The starting design is a 63-residue helical minibinder, modelled against a chromo domain-containing protein from Ophiocordyceps.

Target sequence: MSATAVAPVSPVSDSQAMDEEFSSFSRFVNHRWAGTSIEIQVLWKDGDVTWEPEANLHADALDTLLGYWAGRGGRPSNPQAPDMYDIFAIRKHSRDRRRLMVEWVGYDPKEASWIRRAVIEDTAPQLVEEYWKRVSVCLKGT

Starting binder: MTLEERLREVLRTGDLAGLPSSEVAQEIQEAEDEGERERLRRIREEALEASRARAAARRVRLQ

Predicted complex (target, then binder):
Amino acid sequence: MSATAVAPVSPVSDSQAMDEEFSSFSRFVNHRWAGTSIEIQVLWKDGDVTWEPEANLHADALDTLLGYWAGRGGRPSNPQAPDMYDIFAIRKHSRDRRRLMVEWVGYDPKEASWIRRAVIEDTAPQLVEEYWKRVSVCLKGT
Amino acid sequence: MTLEERLREVLRTGDLAGLPSSEVAQEIQEAEDEGERERLRRIREEALEASRARAAARRVRLQ
Repeated sequence: MSATAVAPVSPVSDSQAMDEEFSSFSRFVNHRWAGTSIEIQVLWKDGDVTWEPEANLHADALDTLLGYWAGRGGRPSNPQAPDMYDIFAIRKHSRDRRRLMVEWVGYDPKEASWIRRAVIEDTAPQLVEEYWKRVSVCLKGT
Repeated sequence: MTLEERLREVLRTGDLAGLPSSEVAQEIQEAEDEGERERLRRIREEALEASRARAAARRVRLQ
């Protein structure tokens, strides 16, 4: 069952615009598929409108991104590739090094999950290689 | 490093890590004139294109 389409939420009062804001944006307006990844249309406080990679907003404005998806009934599946997901980060590995804990772009970090290393290497071998290089630099004395 | 230098590094690497969208937008907004803003926007667009190619290699099929 598809999530119900919801019109953009009317902006709340901008009376707080003079207070501290942790970013330059006013709100997330819309989203689109760019291949198998999502871009978010962002309205900035200066009135500019741009399309930004979801992964950047995951890093930069995670709570806003999660709220945007919650308001739309969850992050959508790509109709052309419903089983493809974007890796934000490999966070750790299992003791036998055969599984990797993966944080997903557009999902709460609490939804990170263990994925078999071989599955990730099939489509993202360079990401796994970069992870092990980083681990080899950091695993001194462990 | 300046924003332009950081964006040109992304052109070489495709790696947007450490360059938050909000920081880029703020610095472009703070540019002295519209000519500078347009130049930075063009460089930013090129950097985003490089990063999309890199991002395509960071996906996984789950079944």

The binder's second helix lies against target W44 and D60, while its third forms salt bridges with target E39, E52 and E130. Its tail pairs as a strand with target residues 83–87, placing binder V60 among target I87, W104, V119 and I120.

All structures and binding changes here are computed predictions, not laboratory measurements. Each candidate carries swaps in the binder and is compared with the parent, the best design so far.

Binder A25 touches target W44, Q26 has no steady partner, and R59 forms a salt bridge with target D86. Is A25→H/Q26→R/R59→Q predicted to improve binding, or is it a liability?

Result: Predicted binding improves greatly, and this becomes the parent. H25 keeps target W44 and adds D46 and D48, while Q59 hydrogen-bonds to target T36 and D86. R26 finds no lasting partner. The added hydrogen bonds may explain the gain, though no single swap can be credited.

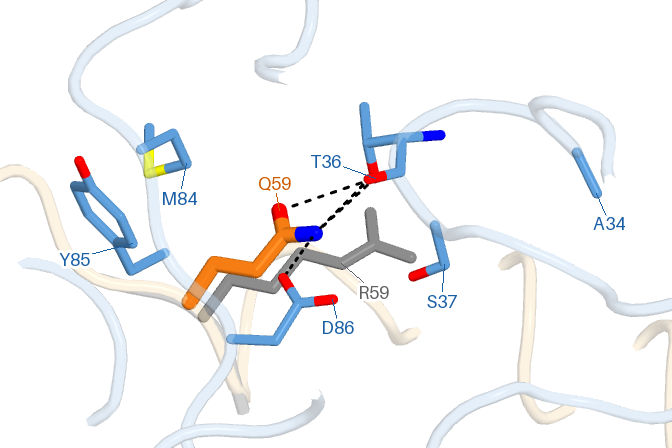
R59→Q near target T36 and D86, with the old side chain gray, the new one orange and target residues blue. These views use one predicted model apiece and draw its polar contacts as dashes; the text counts only contacts that most of the models share.

Binder R44 engages target W51 and E52, R58 touches target I87 and L127, and Q59 bonds to target T36 and D86. Can you estimate whether R44→V/R58→F/Q59→R improves, impairs or maintains binding?

Result: It likely impairs binding severely. V44 loses both partners and R59 lacks glutamine's hydrogen bonds, while F58 keeps the old contacts. The polar losses are plausible causes.

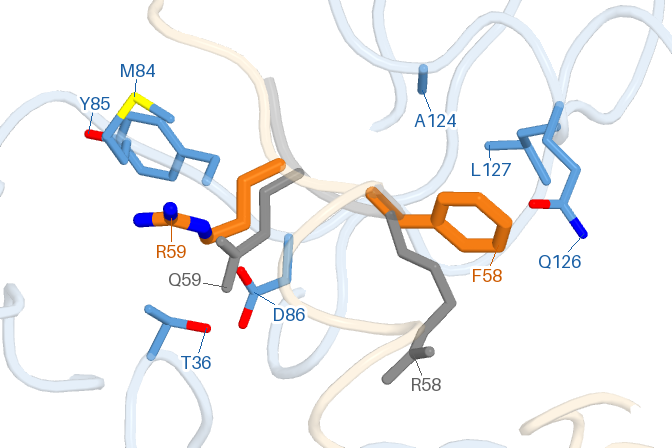
Q59→R and R58→F near target T36, D86 and L127.

Binder L16 rests on target P53. Would you call L16→A a gain or a loss for binding?

Result: Seemingly a wash in the prediction, so the parent stays. A16 only grazes target N56, suggesting that the leucine contact is dispensable.

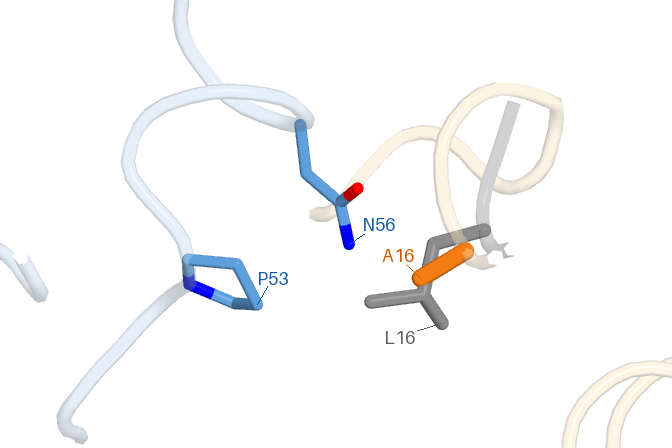
L16→A near target P53 and N56.

Binder L19's backbone bonds to target N56, R52 pairs with target E39 beside the like-charged R32, and Q63 brushes target D83. Does L19→R/R52→A/Q63→M help binding or hinder it?

Result: It is predicted to hinder. The N56 bond and E39 salt bridge disappear, and M63 stays peripheral. These losses may outweigh any relief from charge repulsion.

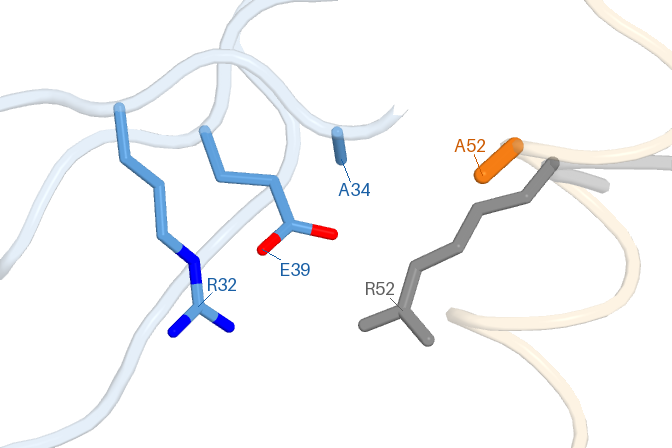
R52→A near target R32, A34 and E39.

Binder H25 touches target W44, D46 and D48, R26 has no partner, and Q59 bonds to target T36 and D86. What is your estimate for H25→A/R26→E/Q59→R?

Result: It likely impairs binding. A25 keeps only target W44, R59 makes no bond to target D86, and E26 skims target S24. This supports H25 and Q59 without separating their effects from that of position 26.

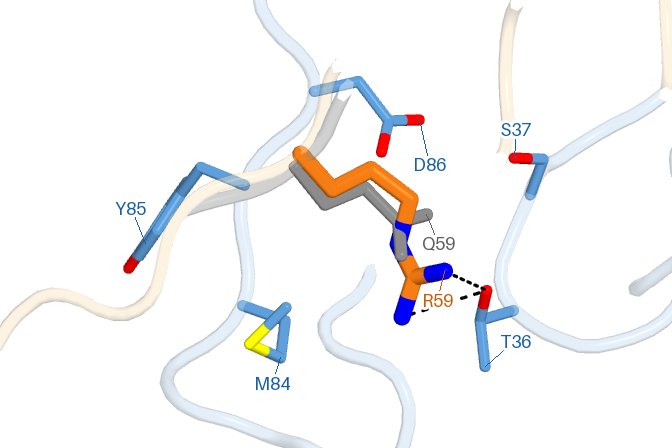
Q59→R near target T36, M84 and D86.

Binder L19 bonds to target N56 through its backbone. Is L19→F a gain or a loss, in your view?

Result: Seemingly neither, as modelled. F19 keeps the bond, perhaps because another large hydrophobic residue preserves the loop's shape.

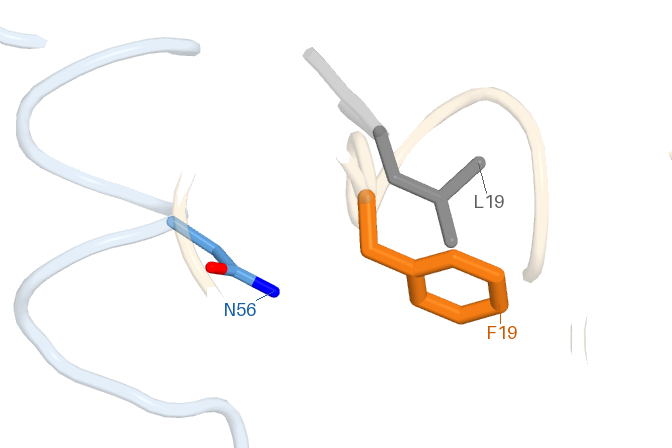
L19→F beside target N56.

Binder L19 bonds to target N56, S21 bonds to target E52, and L62 nestles against target Y85, W104 and I115. Is L19→S/S21→E/L62→Q an improvement or a liability?

Result: A large predicted liability. S19 loses its bond, E21 reaches target N56 but puts a negative charge beside E52, and Q62 leaves target W104 and I115. Repulsion and lost hydrophobic packing could both contribute.

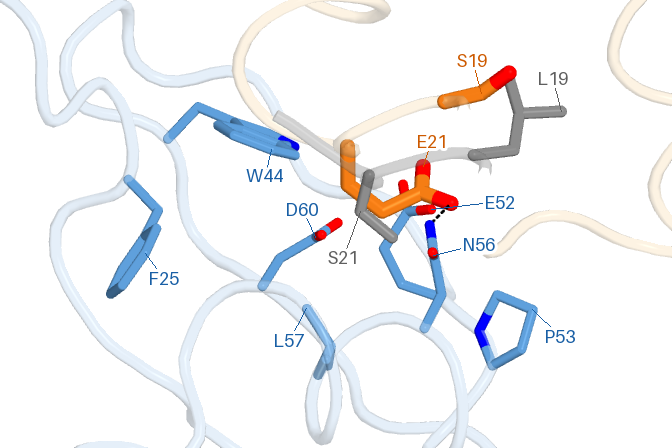
S21→E and L19→S near target E52, N56 and D60.

Binder A57 lies at the fringe of target T123, A124 and L127. Do you expect A57→R to improve, impair or maintain binding?

Result: It likely maintains binding, and the parent stays. R57 makes the same glancing contacts, apparently with little for its charge to engage.

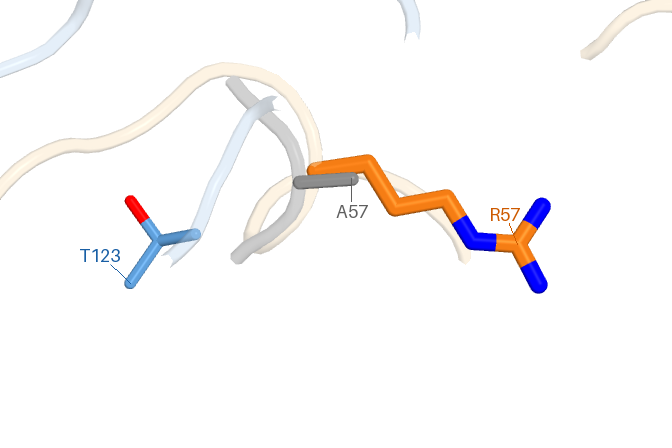
A57→R beside target T123.

Binder S22 touches target W44 and hydrogen-bonds to target D60. Is S22→Y a gain or a loss?

Result: Seemingly a gain in predicted binding, making this the parent. Y22 gives up the D60 bonds but lies against target F22 and W44. Covering these aromatic rings probably repays the loss.

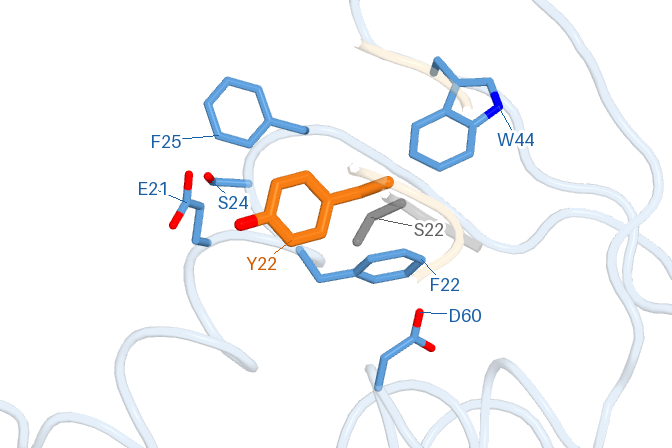
S22→Y near target F22, W44 and D60.

Binder S51 has no lasting contact with the target. Does S51→E improve binding, or is it a liability?

Result: It is a predicted liability. E51 now meets target P53, which offers its charge no partner, though the contacts give no firm explanation.

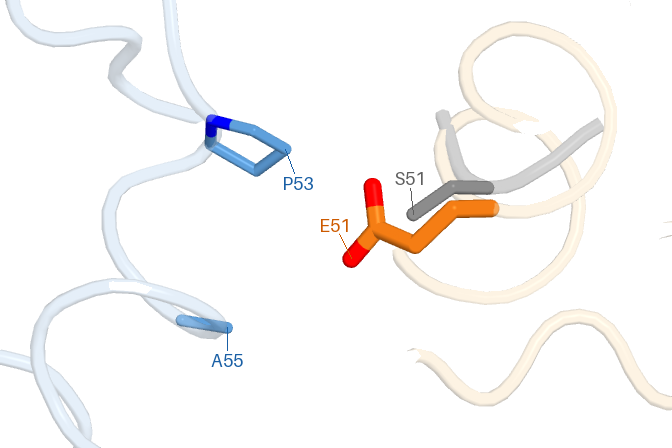
S51→E near target P53 and A55.

Binder Y22 covers target F22 and W44. Can you estimate the effect of Y22→I?

Result: It likely maintains binding, and tyrosine stays. I22 touches only target W44, suggesting that hydrophobic bulk there matters more than an aromatic ring.

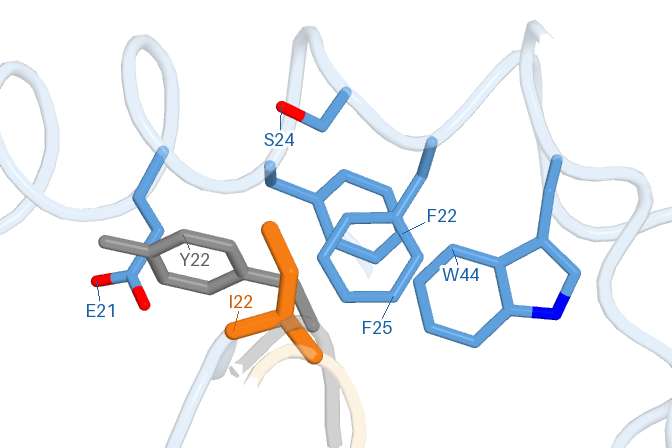
Y22→I near target F22 and W44.

Binder V60 sits among target I87, W104, V119 and I120. Would you call V60→F a gain or a loss?

Result: Seemingly a heavy loss in predicted binding. F60 additionally reaches target I115 and T123, but its neighbours lose contacts with target T123 and L127. The ring may be too large to let the strand seat properly.

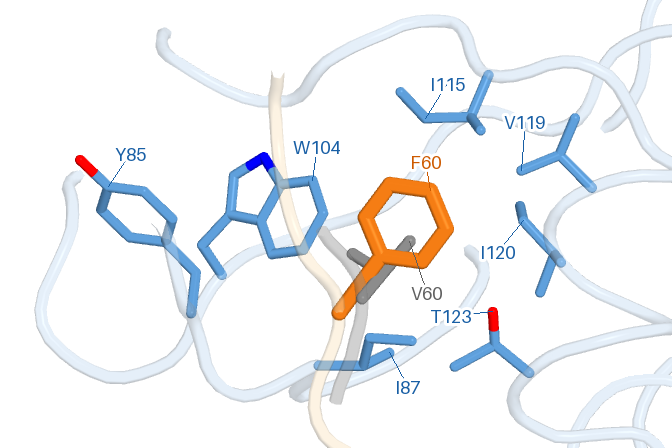
V60→F among target I87, W104, V119 and I120.

Binder Q59 hydrogen-bonds to target T36 and D86. Is Q59→D a help or a liability?

Result: A predicted liability. D59 keeps one bond to target T36 but brings like charge close to D86. Repulsion probably replaces a useful hydrogen bond.

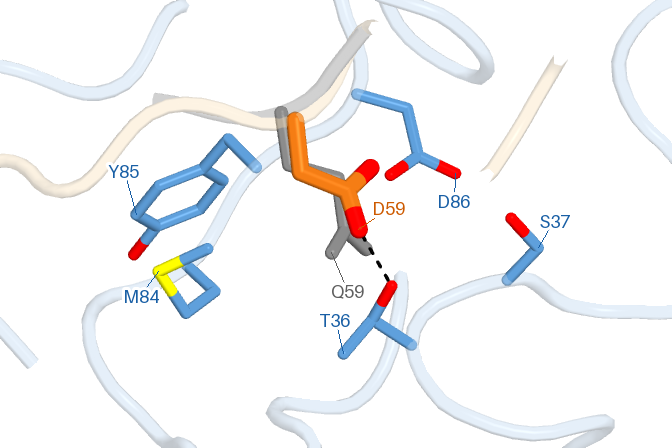
Q59→D near target T36 and D86.

Binder R54 only brushes target E130, as A57 does target T123 and A124. Would you expect R54→G/A57→E to improve, impair or maintain binding?

Result: It likely maintains binding, leaving the parent in place. G54 has no steady contact and E57 merely skirts the target, so both positions seem tolerant.

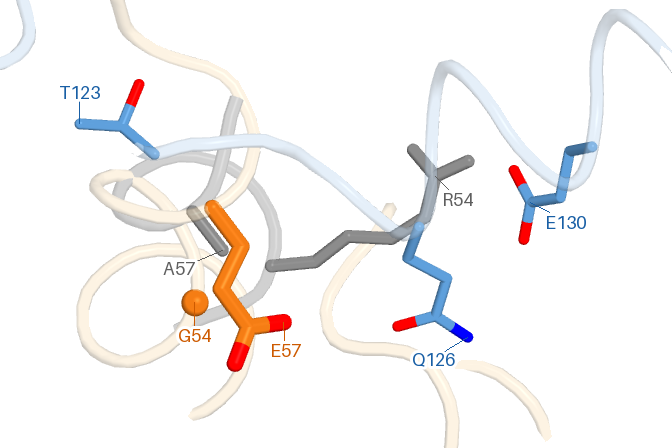
A57→E and R54→G near target T123, Q126 and E130.

Binder A57 grazes target T123 and A124, while L62 rests on target Y85, W104 and I115. Is A57→R/L62→M a gain or a loss?

Result: Seemingly a gain in the prediction, and both swaps enter the parent. R57 stays marginal and M62 keeps leucine's partners. Since A57→R alone was neutral on an earlier parent, methionine is the likelier cause. Its flexibility may improve the fit, though its contacts do not show this.

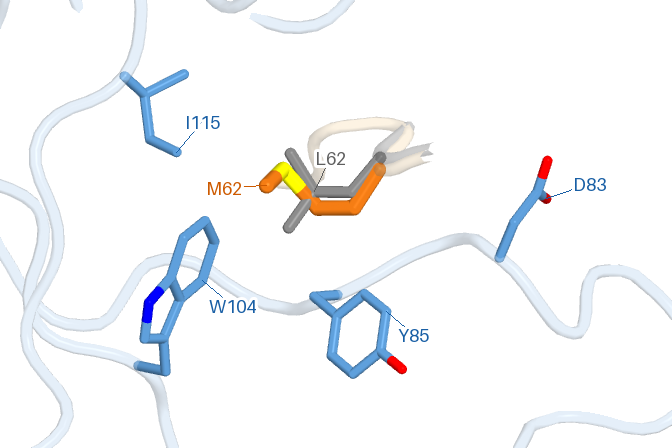
L62→M near target Y85, W104 and I115.

Binder R52 and R61 form salt bridges with target E39 and D83 respectively, and V60 occupies the pocket by target W104. Does R52→E/V60→I/R61→L improve binding or hurt it?

Result: It is predicted to hurt. E52 on the binder gains a bond to target G35's backbone and I60 reaches target T123, but both salt bridges vanish. Their loss, or crowding in the pocket, may be responsible.

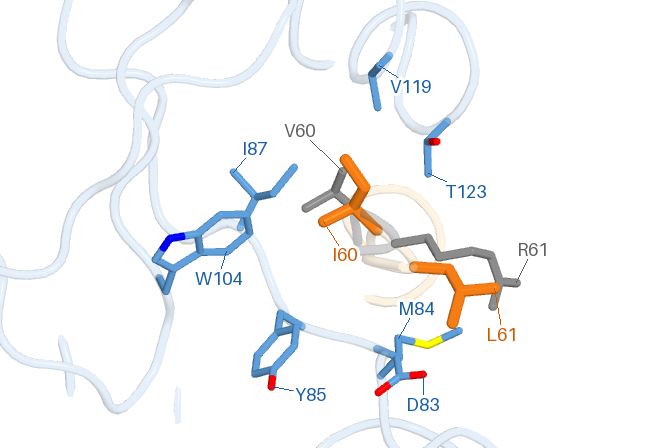
V60→I and R61→L near target D83, M84 and W104.

Binder Q29 bonds to target D46, and R44 engages target W51 and E52. What is your estimate for Q29→K/R44→F?

Result: It likely impairs binding. K29 gains salt bridges to target D46 and D48, but F44 hardly reaches its old partners. Losing the arginine is the more plausible cost, though neither swap is tested alone.

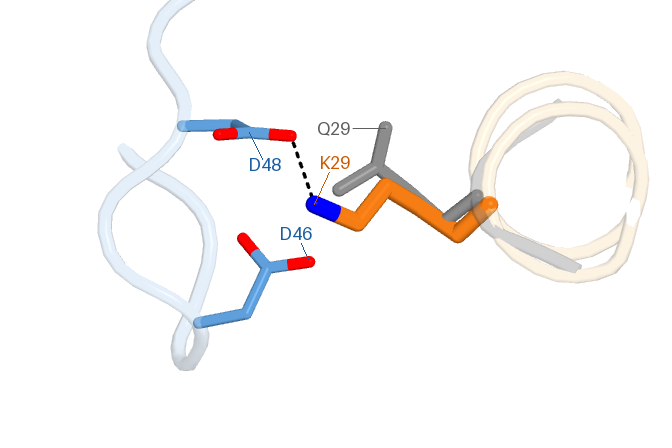
Q29→K near target D46 and D48.

Binder S21 bonds to target E52 and N56, while R58 bonds to the backbone of target I87 and F88. Is S21→N/R58→W a gain or a loss, in your view?

Result: Seemingly a large loss in predicted binding. N21 loses both of those bonds, and W58 keeps only the I87 bond while still touching target L127. Either swap could be responsible.

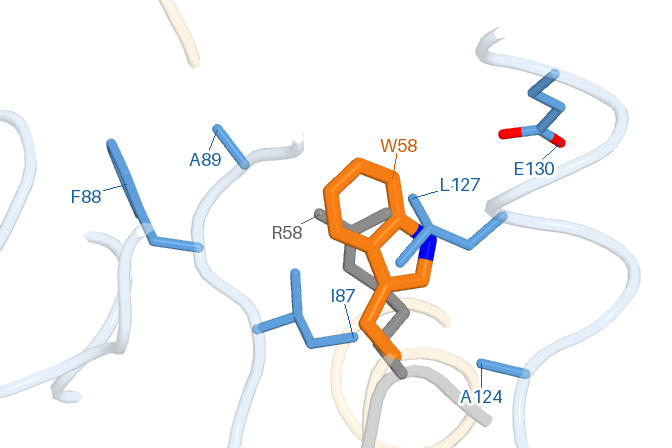
R58→W near target I87, F88 and L127.

The best design overall carries S22→Y/A25→H/Q26→R/A57→R/R59→Q/L62→M. Its predicted binding is far better than the start's, with a confidently modelled interface.

Final binder: MTLEERLREVLRTGDLAGLPSYEVHREIQEAEDEGERERLRRIREEALEASRARAARRQVRMQ

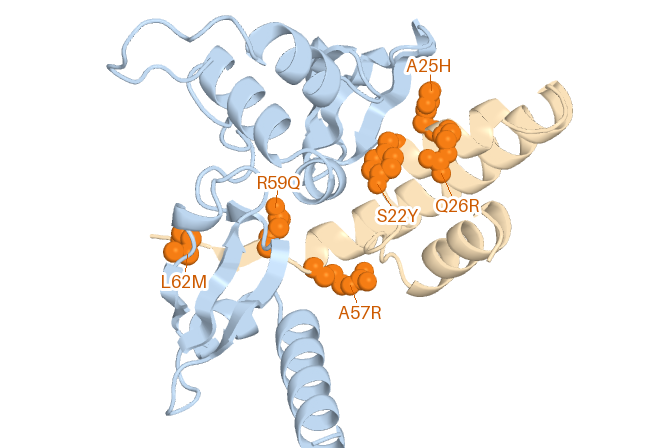
The final complex, with the target pale blue, the binder pale orange and the changed side chains as orange spheres.

Against this target, the predictions favor a binder strand paired with target residues 83–87. It wants compact valine at 60, methionine or leucine at 62 against target W104, and neutral, hydrogen-bonding glutamine at 59 beside target D86. On the second helix, they favor tyrosine or isoleucine at 22 over target W44 and, less certainly, histidine at 25 and small, polar serine at 21.

Binder arginines 44, 52, 58 and 61 appear worth keeping, although each is replaced only alongside other swaps. Positions 16, 54 and 57 look tolerant, and 19 accepts phenylalanine. The predictions argue against a bulky ring at binder position 60, acids at 51 or 59 and, more tentatively, an acid at 21 or a polar residue at 62.